# Editing a minibinder against isopentenyl-diphosphate delta-isomerase

The target was an isopentenyl-diphosphate delta-isomerase from Bacteroidota, an enzyme that interconverts the two basic building blocks of isoprenoids.

Target sequence: MSEVKEFVVLVDDQDNVLGTMEKMEAHKKGCLHRAISVLLFDPDHRILLQKRASTKYHWPNIWSNAVCSHPRENETYEAAARRRLPEELGIAADLDWKFSFIYQATDVVSALHEHELDHVFFGLIEDAPLNVNPAEVGEVKWIEKEVLEKAIADNPDHYSFWFKIILQEVKQRKLWPS

The binder was a 78-residue design with three helices.

Starting sequence: GKSAIEELEEELEILKRRYANVPLSPEDRRKLNEYLKEGRELLEELKKTGLSDEEVVAKFMEFAMKYVDDLYRIIGMR

The predicted pose of the binder on its target:
């Protein structure tokens, strides 16, 4: 069984690189690090959700946006977003940067802290079939904005905390496609 | 609203249900079960103390830190 250490890129609030840190240490210390998020939409303005595979250790069976990842050292935000998209969903798409923001969240139950400078990308999927990687993704669905908002209100623990935070930013900035 | 104890009890139950059918290694299953059991026991003891919500969170966080390496490996973050 191989051990894989993953590193994140540490930054200040102006996105100046301060170095790298092993991912677990960064989350134990709450260090600000780079991240990307991809939201995929169809021509009817529905968003794609993925349900994380039941076999994943981290956050199994949880609904989330299409892709999350951490840029590697010397990797651009766009390159990180494009790298992960085919690995999880079996597609490539043109991605459009929309905004970046910083957020913090503490998970008291695990004593871990999230602190990310998150760059959010949108993509349009017109009619391409998805080819999900079943080791990463258990299910996908397209959902309308208002139906999603009600679903989260009714069952907030079925959705990742980071997805809910991102959706609030999208709502506040009025960026849902129309 | 909900007290910190009630919220933490709910979070432990959510965690238990989330992992009920995940194929964890026997060691990780045992460590997760130990964590859940000891966390519930701590919350039962804290009910008797009259501590503030802030103090309850601080006490629970201190307990969770003892397991932080196992919790990261099993639960992780984004």
């Amino acid at each position: 069984m191989s051990e894989v250490k993953e590193f994140v890129v540490l930054v200040d609030d102006q996105d100046n690189v301060l170095g790298t840190m092993e991912k677990m240490e960064a989350h134990k210390k709450g260090c600000l690090h780079r991240a990307i998020s991809v939201l995929l939409f169809d021509p009817d303005h529905r968003i794609l959700l993925q349900k994380r595979a039941s076999t994943k250790y981290h956050w199994p069976n949880i609904w989330s946006n299409a892709v999350c990842s951490h840029p590697r050292e010397n990797e651009t935000y766009e390159a990180a977003a494009r790298r992960r998209l085919p690995e999880e969903l079996g597609i490539a798409a043109d991605l459009d940067w929309k905004f970046s923001f910083i957020y913090q969240a503490t998970d008291v139950v695990s004593a871990l802290h999230e602190h990310e400078l998150d760059h959010v990308f949108f993509g349009l999927i017109e009619d391409a079939p998805l080819n999900v990687n079943p080791a990463e993704v258990g299910e996908v669905k397209w959902i309308e904005k208002e139906v999603l908002e009600k679903a989260i209100a009714d069952n907030p623990d079925h959705y990742s905390f980071w997805f809910k935070i991102i959706l609030q930013e999208v709502k506040q900035r009025k960026l849902w496609p129309s | 609203g909900k007290s910190a104890i009630e919220e933490l009890e709910e979070e432990l139950e959510i965690l238990k249900r989330r992992y009920a059918n995940v194929p964890l290694s026997p060691e990780d299953r045992r460590k997760l079960n130990e964590y859940l059991k000891e966390g519930r026991e701590l919350l039962e003891e804290l009910k008797k103390t009259g501590l503030s919500d802030e103090e309850v969170v601080a006490k629970f966080m201190e307990f969770a830190m003892k397991y932080v390496d196992d919790l990261y490996r099993i639960i992780g973050m984004r």

The site on the target included a helical patch from Lys23 to Lys28, a loop from Ser54 to Pro60, an exposed stretch from Val108 to Leu112, and a pocket lined by Tyr103, Glu116, Asp118 and Trp162.

All structures and outcomes here were computed, not measured. Each variant was compared with the reference, meaning the best design up to that point.

## Tyr72 to Phe

The binder's Tyr72, in helix 3, lay against target Lys23, Met24, His27 and Leu112, and its backbone hydrogen-bonded to target His58. Grafting Phe onto the starting design improved its predicted grip, and this variant became the reference.

Phe kept all these contacts, and binder Met77 now reached target His113. The hydroxyl had no evident partner, so it may have been dispensable, though the contacts do not establish why removing it helped.

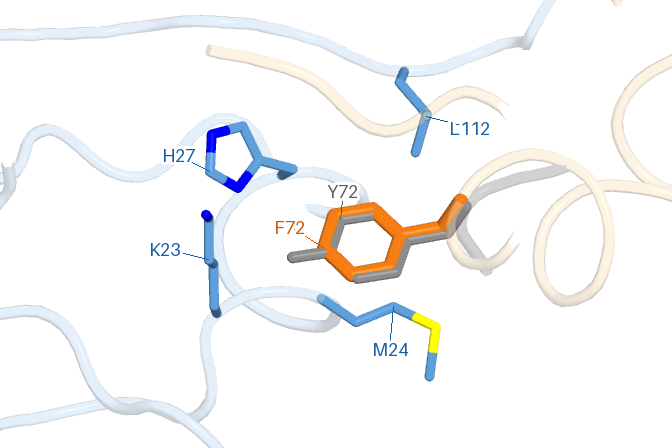
Tyr72 to Phe beside target Lys23, Met24, His27 and Leu112, with the old side chain gray, the new one orange and target residues blue. Each close-up shows one of several predicted models, with close polar atoms joined by dashes; the description keeps to bonds found in a majority of the models.

## Ile75 to Met

The binder's Ile75, late in helix 3, only grazed target Tyr57, His58 and Trp59. Predicted binding with Met was far worse than that of the reference.

Met reached target Ser110, but binder Met61 lost target Thr106 and binder Met77 lost target His113. Replacing a branched side chain with a longer, flexible one may have unsettled this end of the helix.

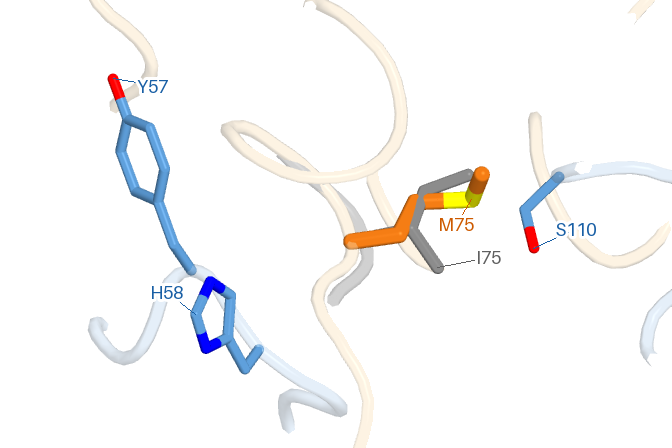
Ile75 to Met, with target Tyr57, His58 and Ser110.

## Ile14 to His and Tyr19 to Met

In binder helix 1, Ile14 rested on target Asp157, while Tyr19 packed against target Tyr57 and Pro60 and hydrogen-bonded to the Tyr57 backbone. Per the model, binding after both edits fell steeply.

His14 hardly reached Asp157, and Met19, lacking a hydroxyl, kept only Pro60. Binder Leu24 and Ser25 also let go of target Tyr57. The hold on that loop seems to have frayed, but neither edit can be blamed alone.

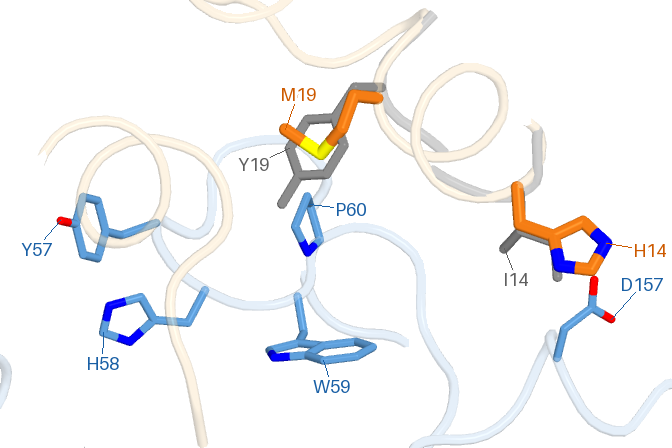
Ile14 to His and Tyr19 to Met, with target Tyr57, His58, Trp59, Pro60 and Asp157.

## Arg40 to Glu

The binder's Arg40, in helix 2, had no lasting contact with the target. With Glu, computed binding came out stronger, and the edit was carried forward.

Glu made no such contact either. Elsewhere, binder Ile75 settled on target Ser110 and the backbone of binder Arg78 bonded to target Glu114, while binder Tyr35 lost its packing on target Val109. The charge reversal presumably acted indirectly, by a route the contacts do not reveal.

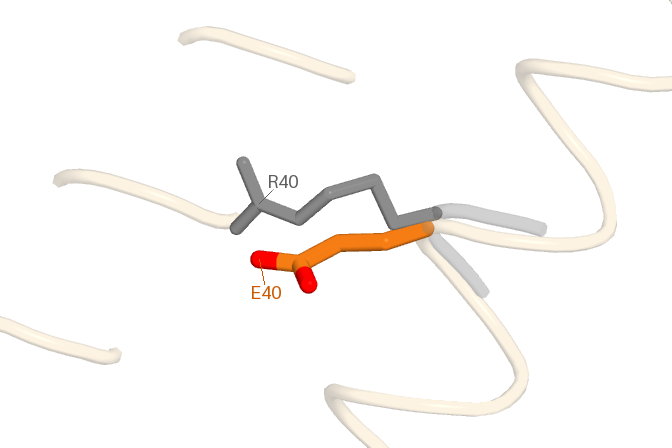
Arg40 to Glu, with no target residue near enough to draw.

## Leu24 to Met

The binder's Leu24, in the loop after helix 1, leaned on target Tyr57. Set against the reference, the Met variant was at a large predicted disadvantage.

Met still touched Tyr57, but binder Pro23 left target Thr55, and binder Arg78 lost its backbone bond to target Glu114. Branched leucine may have held the loop's shape better.

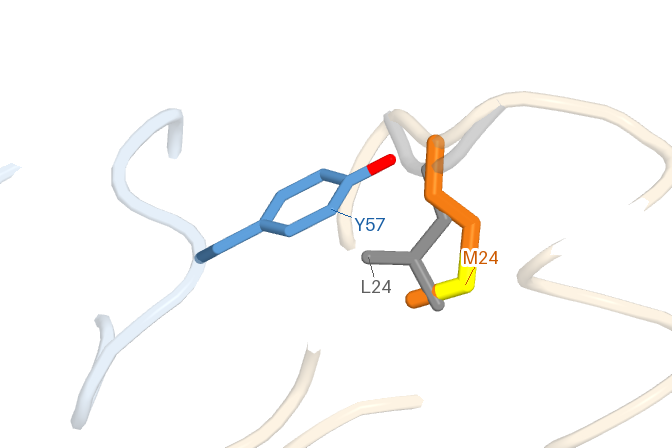
Leu24 to Met, with target Tyr57.

## Leu12 to Phe and Ala64 to Leu

The binder's Leu12, in helix 1, skimmed target Val109, and its Ala64, in helix 3, lay close to target Val108 through Ala111. Grafting both larger residues onto the reference greatly loosened its modelled grip.

Phe12 packed on Val109 and Leu64 on Ala111, yet binder Leu8 and Val57 lost target Val108, and binder Met61 lost Ala111. The combined bulk probably displaced existing packing.

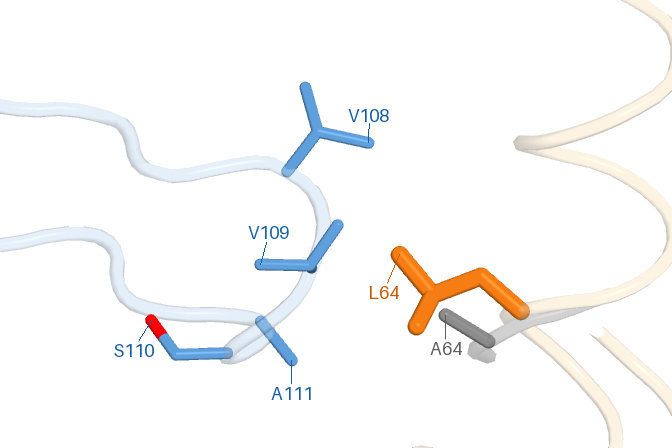
Ala64 to Leu, with target Val108, Val109, Ser110 and Ala111.

## Leu15 to His

The binder's Leu15, in helix 1, sat against target Val109. Binding with His was predicted to be much worse than that of the reference.

His still met Val109, but binder Val68 lost target Ala111 and Leu112. A polar ring likely suited this greasy spot poorly, since burying its nitrogens is costly without hydrogen-bond partners.

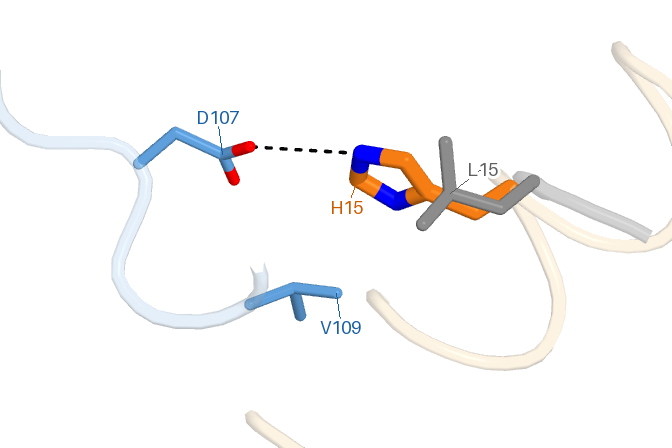
Leu15 to His, with target Asp107 and Val109.

## Pro23 to Asp

The binder's Pro23, in the loop after helix 1, rested on target Thr55. Per the model, binding with Asp moved downward.

Asp left Thr55 and only brushed target Tyr57, and binder Ile75 lost target Ser110. A negative charge with no evident partner may have been unwelcome here.

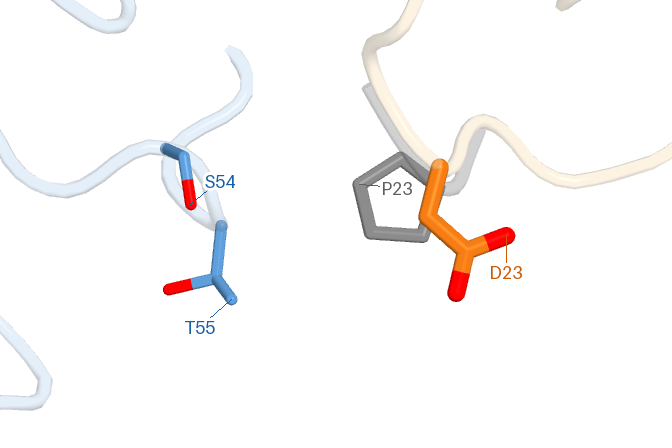
Pro23 to Asp, with target Ser54 and Thr55.

## Phe72 to Tyr

The binder's Phe72 lay against target Lys23, Met24, His27 and Leu112. With Tyr restored, now alongside binder Glu40, predicted binding came out weaker than for the reference.

The ring's contacts were unchanged, although binder Ile75 slipped off target Ser110. The hydroxyl again found no partner and may have nudged the helix.

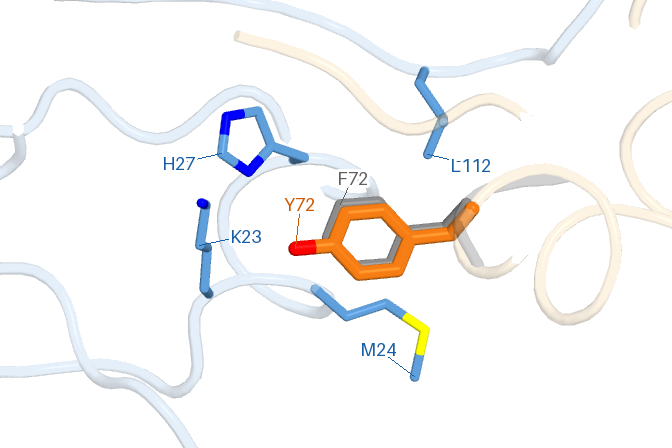
Phe72 to Tyr, with target Lys23, Met24, His27 and Leu112.

## Ala64 to Ser and Phe72 to Tyr

The binder's Ala64 hovered near target Val108 through Ala111, and its Phe72 covered the patch around target His27. Against this double edit, the computed advantage went heavily to the reference.

Ser64 hydrogen-bonded to the backbone of target Val108 and Val109, but Tyr72 lost His27, and binder Met77 and Arg78 lost contacts with target His113 and Glu114. Tyr72 alone had cost less, which suggests that Ser64 added to the damage despite its new bonds.

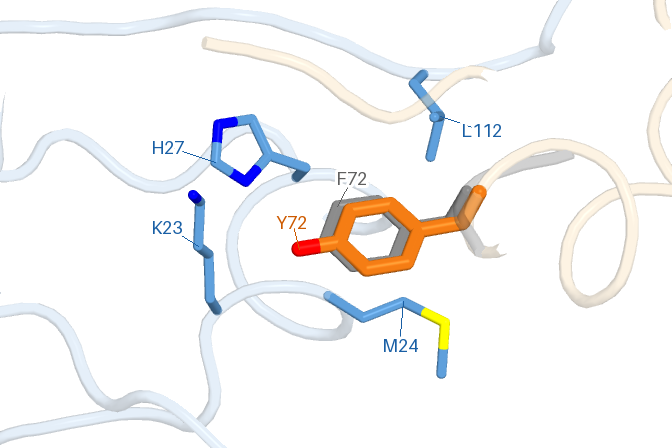
Phe72 to Tyr in the double variant, with target Lys23, Met24, His27 and Leu112.

## Pro23 to Leu

The binder's Pro23 still rested on target Thr55. Grafting Leu onto the reference left its predicted grip about the same, and the edit was not kept.

Like Asp, Leu gave up Thr55 and barely reached target Tyr57. Neither that contact nor proline's rigidity therefore seemed essential, and Asp's charge or polarity was the likelier problem.

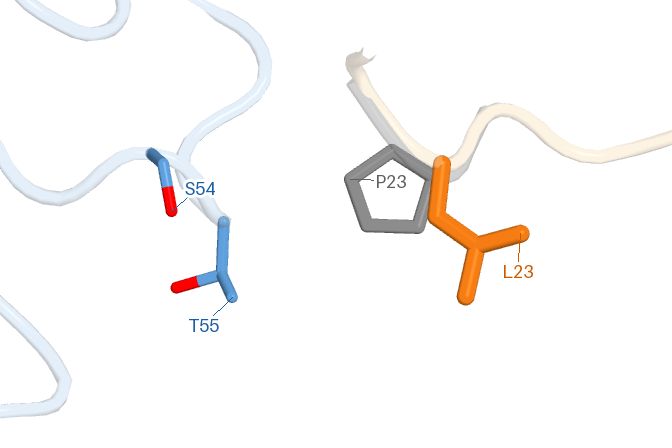
Pro23 to Leu, with target Ser54 and Thr55.

## Leu8 to Met and Arg78 to Gln

The binder's Leu8, in helix 1, packed on target Val108. Its terminal Arg78 reached into the target's pocket, forming salt bridges with Glu116 and Asp118, hydrogen-bonding to Ser37, Tyr103 and the Ile36 backbone, and lying against Cys68 and Trp162. Modelled binding after both edits was far worse than that of the reference.

Met8 kept only a glancing contact. Gln78 hydrogen-bonded to target Glu116 and Trp162 but, being shorter and neutral, lost the salt bridges and the bonds to Ile36, Ser37 and Tyr103. That loss plausibly mattered, although Met8 may have contributed.

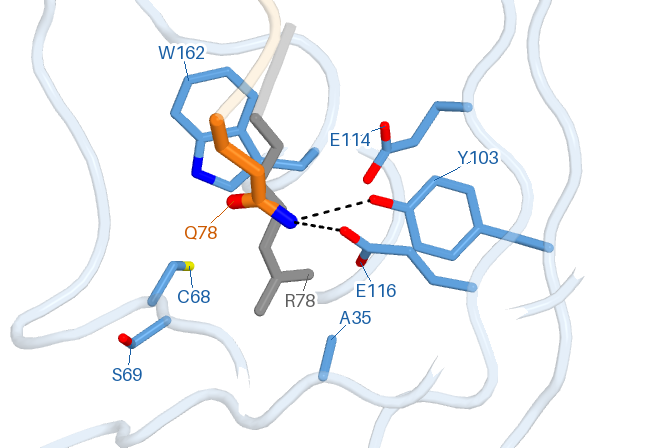
Arg78 to Gln, with target residues including Cys68, Tyr103, Glu116 and Trp162.

## Tyr19 to Ile and Ile75 to Met

The binder's Tyr19 held target Tyr57 and Pro60, and its Ile75 by now touched target Ser110. Per the model, binding after the two edits dropped sharply.

Ile19 had no persistent target contact, while Met75 traded Ser110 for backbone hydrogen bonds with target Trp59. Met75 alone had fared very poorly on an earlier reference, so the cost of losing Tyr19 remained uncertain.

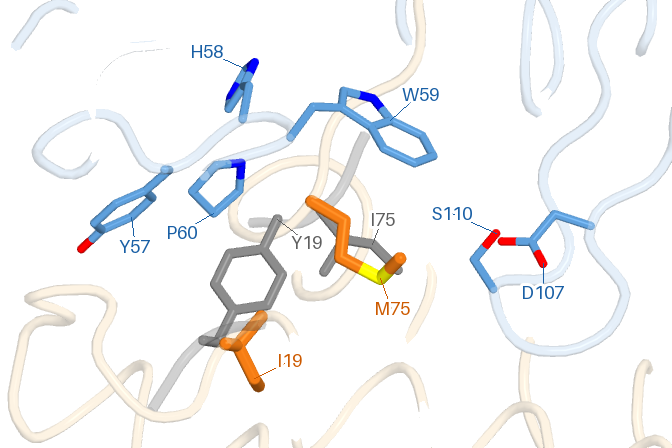
Tyr19 to Ile and Ile75 to Met, with target residues including Tyr57, Trp59, Pro60 and Ser110.

## Ser3 to Thr and Tyr35 to His

The binder's Ser3, near the N-terminus, made no stable target contact, and its Tyr35, in helix 2, hydrogen-bonded to the backbone of target Val109. With both edits, predicted binding came out stronger, and this variant became the reference.

Thr3 stayed clear of the target. His35 kept the hydrogen bond and also packed on Val109, while binder Leu12 and Phe60 gained contacts with target Val109 and Val108, respectively. The smaller ring may have allowed a closer fit, but neither edit was tested alone.

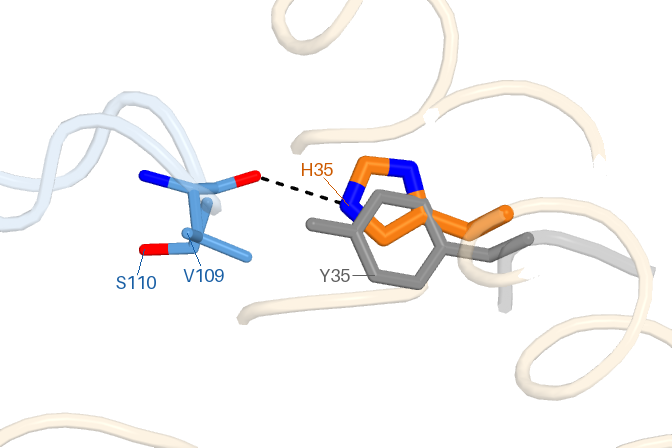
Tyr35 to His, with target Val109 and Ser110.

## Phe72 to Tyr alongside Thr3 and His35

The binder's Phe72 still lay against target Lys23, Met24, His27 and Leu112. Tyr versus the new reference was roughly a tie in predicted binding, and Phe stayed.

No contacts changed, and this time binder Ile75 did not lose target Ser110. The earlier preference for Phe thus seemed to depend on the surrounding design.

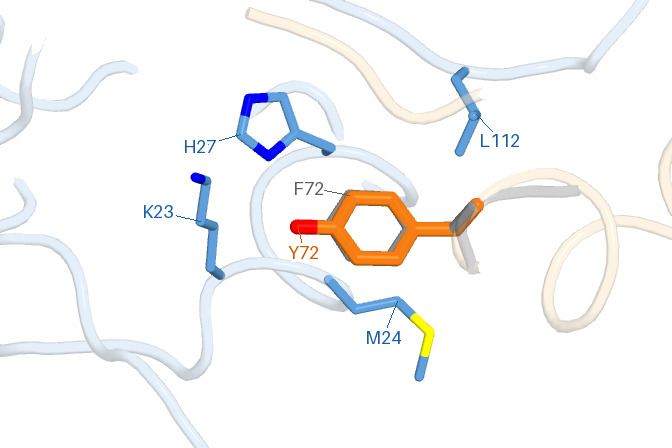
Phe72 to Tyr on the updated reference, with target Lys23, Met24, His27 and Leu112.

## Ile74 to Arg and Arg78 to Met

The binder's Ile74, in helix 3, lightly brushed target Tyr57 and His58, while its Arg78 paired with target Glu116 and Asp118. Grafting both edits onto the reference greatly loosened its computed grip.

Arg74 packed on Tyr57 and made a backbone hydrogen bond to His58, but Met78 lost the whole pocket network. A nonpolar side chain offers little to acidic groups, a likely reason for the drop, though Arg74's share is unknown.

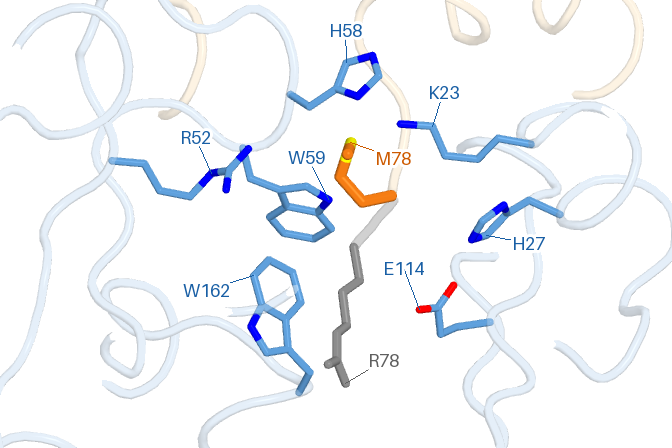
Arg78 to Met, with target residues including His27, His58, Trp59, Glu114 and Trp162.

## Gly76 to Leu

The binder's Gly76, just past helix 3, made only faint contact with target His58, Trp59 and Leu112. Predicted binding with Leu was far worse than that of the reference.

Leu packed on Trp59 and Leu112, but binder Tyr19 lost its packing on target Tyr57, and binder Met77 lost target His113. Glycine's small size and backbone freedom probably helped the tail turn into the pocket.

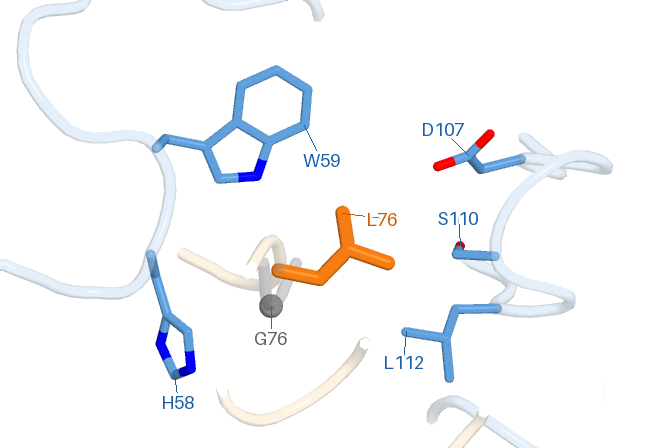
Gly76 to Leu, with target residues including His58, Trp59 and Leu112.

## The resulting design

The best design overall carried Ser3 to Thr, Tyr35 to His, Arg40 to Glu and Tyr72 to Phe. It was predicted to bind far better than the start, with a confidently modelled interface.

Final sequence: GKTAIEELEEELEILKRRYANVPLSPEDRRKLNEHLKEGEELLEELKKTGLSDEEVVAKFMEFAMKYVDDLFRIIGMR

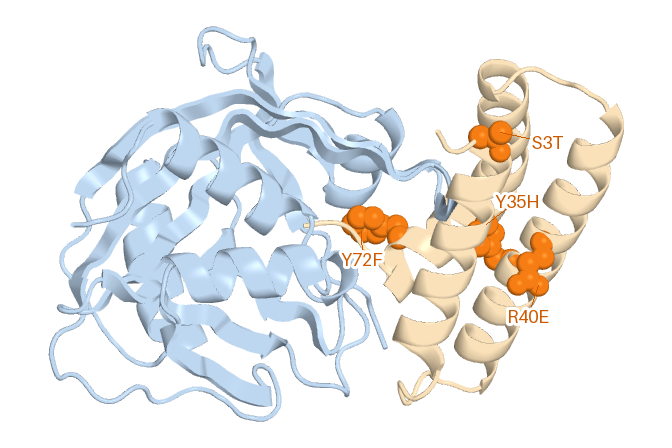
The final complex, with the target pale blue, the binder pale orange and side chains that differ from the start as orange spheres.

## What this target wants from a binder

The predictions favor a long, positive side chain at binder position 78, where Arg paired with target Glu116 and Asp118, although it was only replaced in double edits. Leading into it, they favor Ile75 and Gly76. Position 72 suited an aromatic ring against target Met24 and His27, with Phe matching or beating Tyr.

Around target Val108 through Leu112, the predictions favor snug, mostly nonpolar packing from binder Leu8, Leu12, Leu15 and Ala64, with His35 bonding to the target backbone. At target Tyr57, they favor binder Leu24 and, less certainly, Tyr19. Away from the interface, they favor Glu over Arg at binder position 40.

They argue against a polar ring at binder position 15, Asp at 23, Met at 24 or 75, and added bulk at 76 or at 12 and 64 together. New contacts at an edited position often came with lost contacts elsewhere and weaker predicted binding.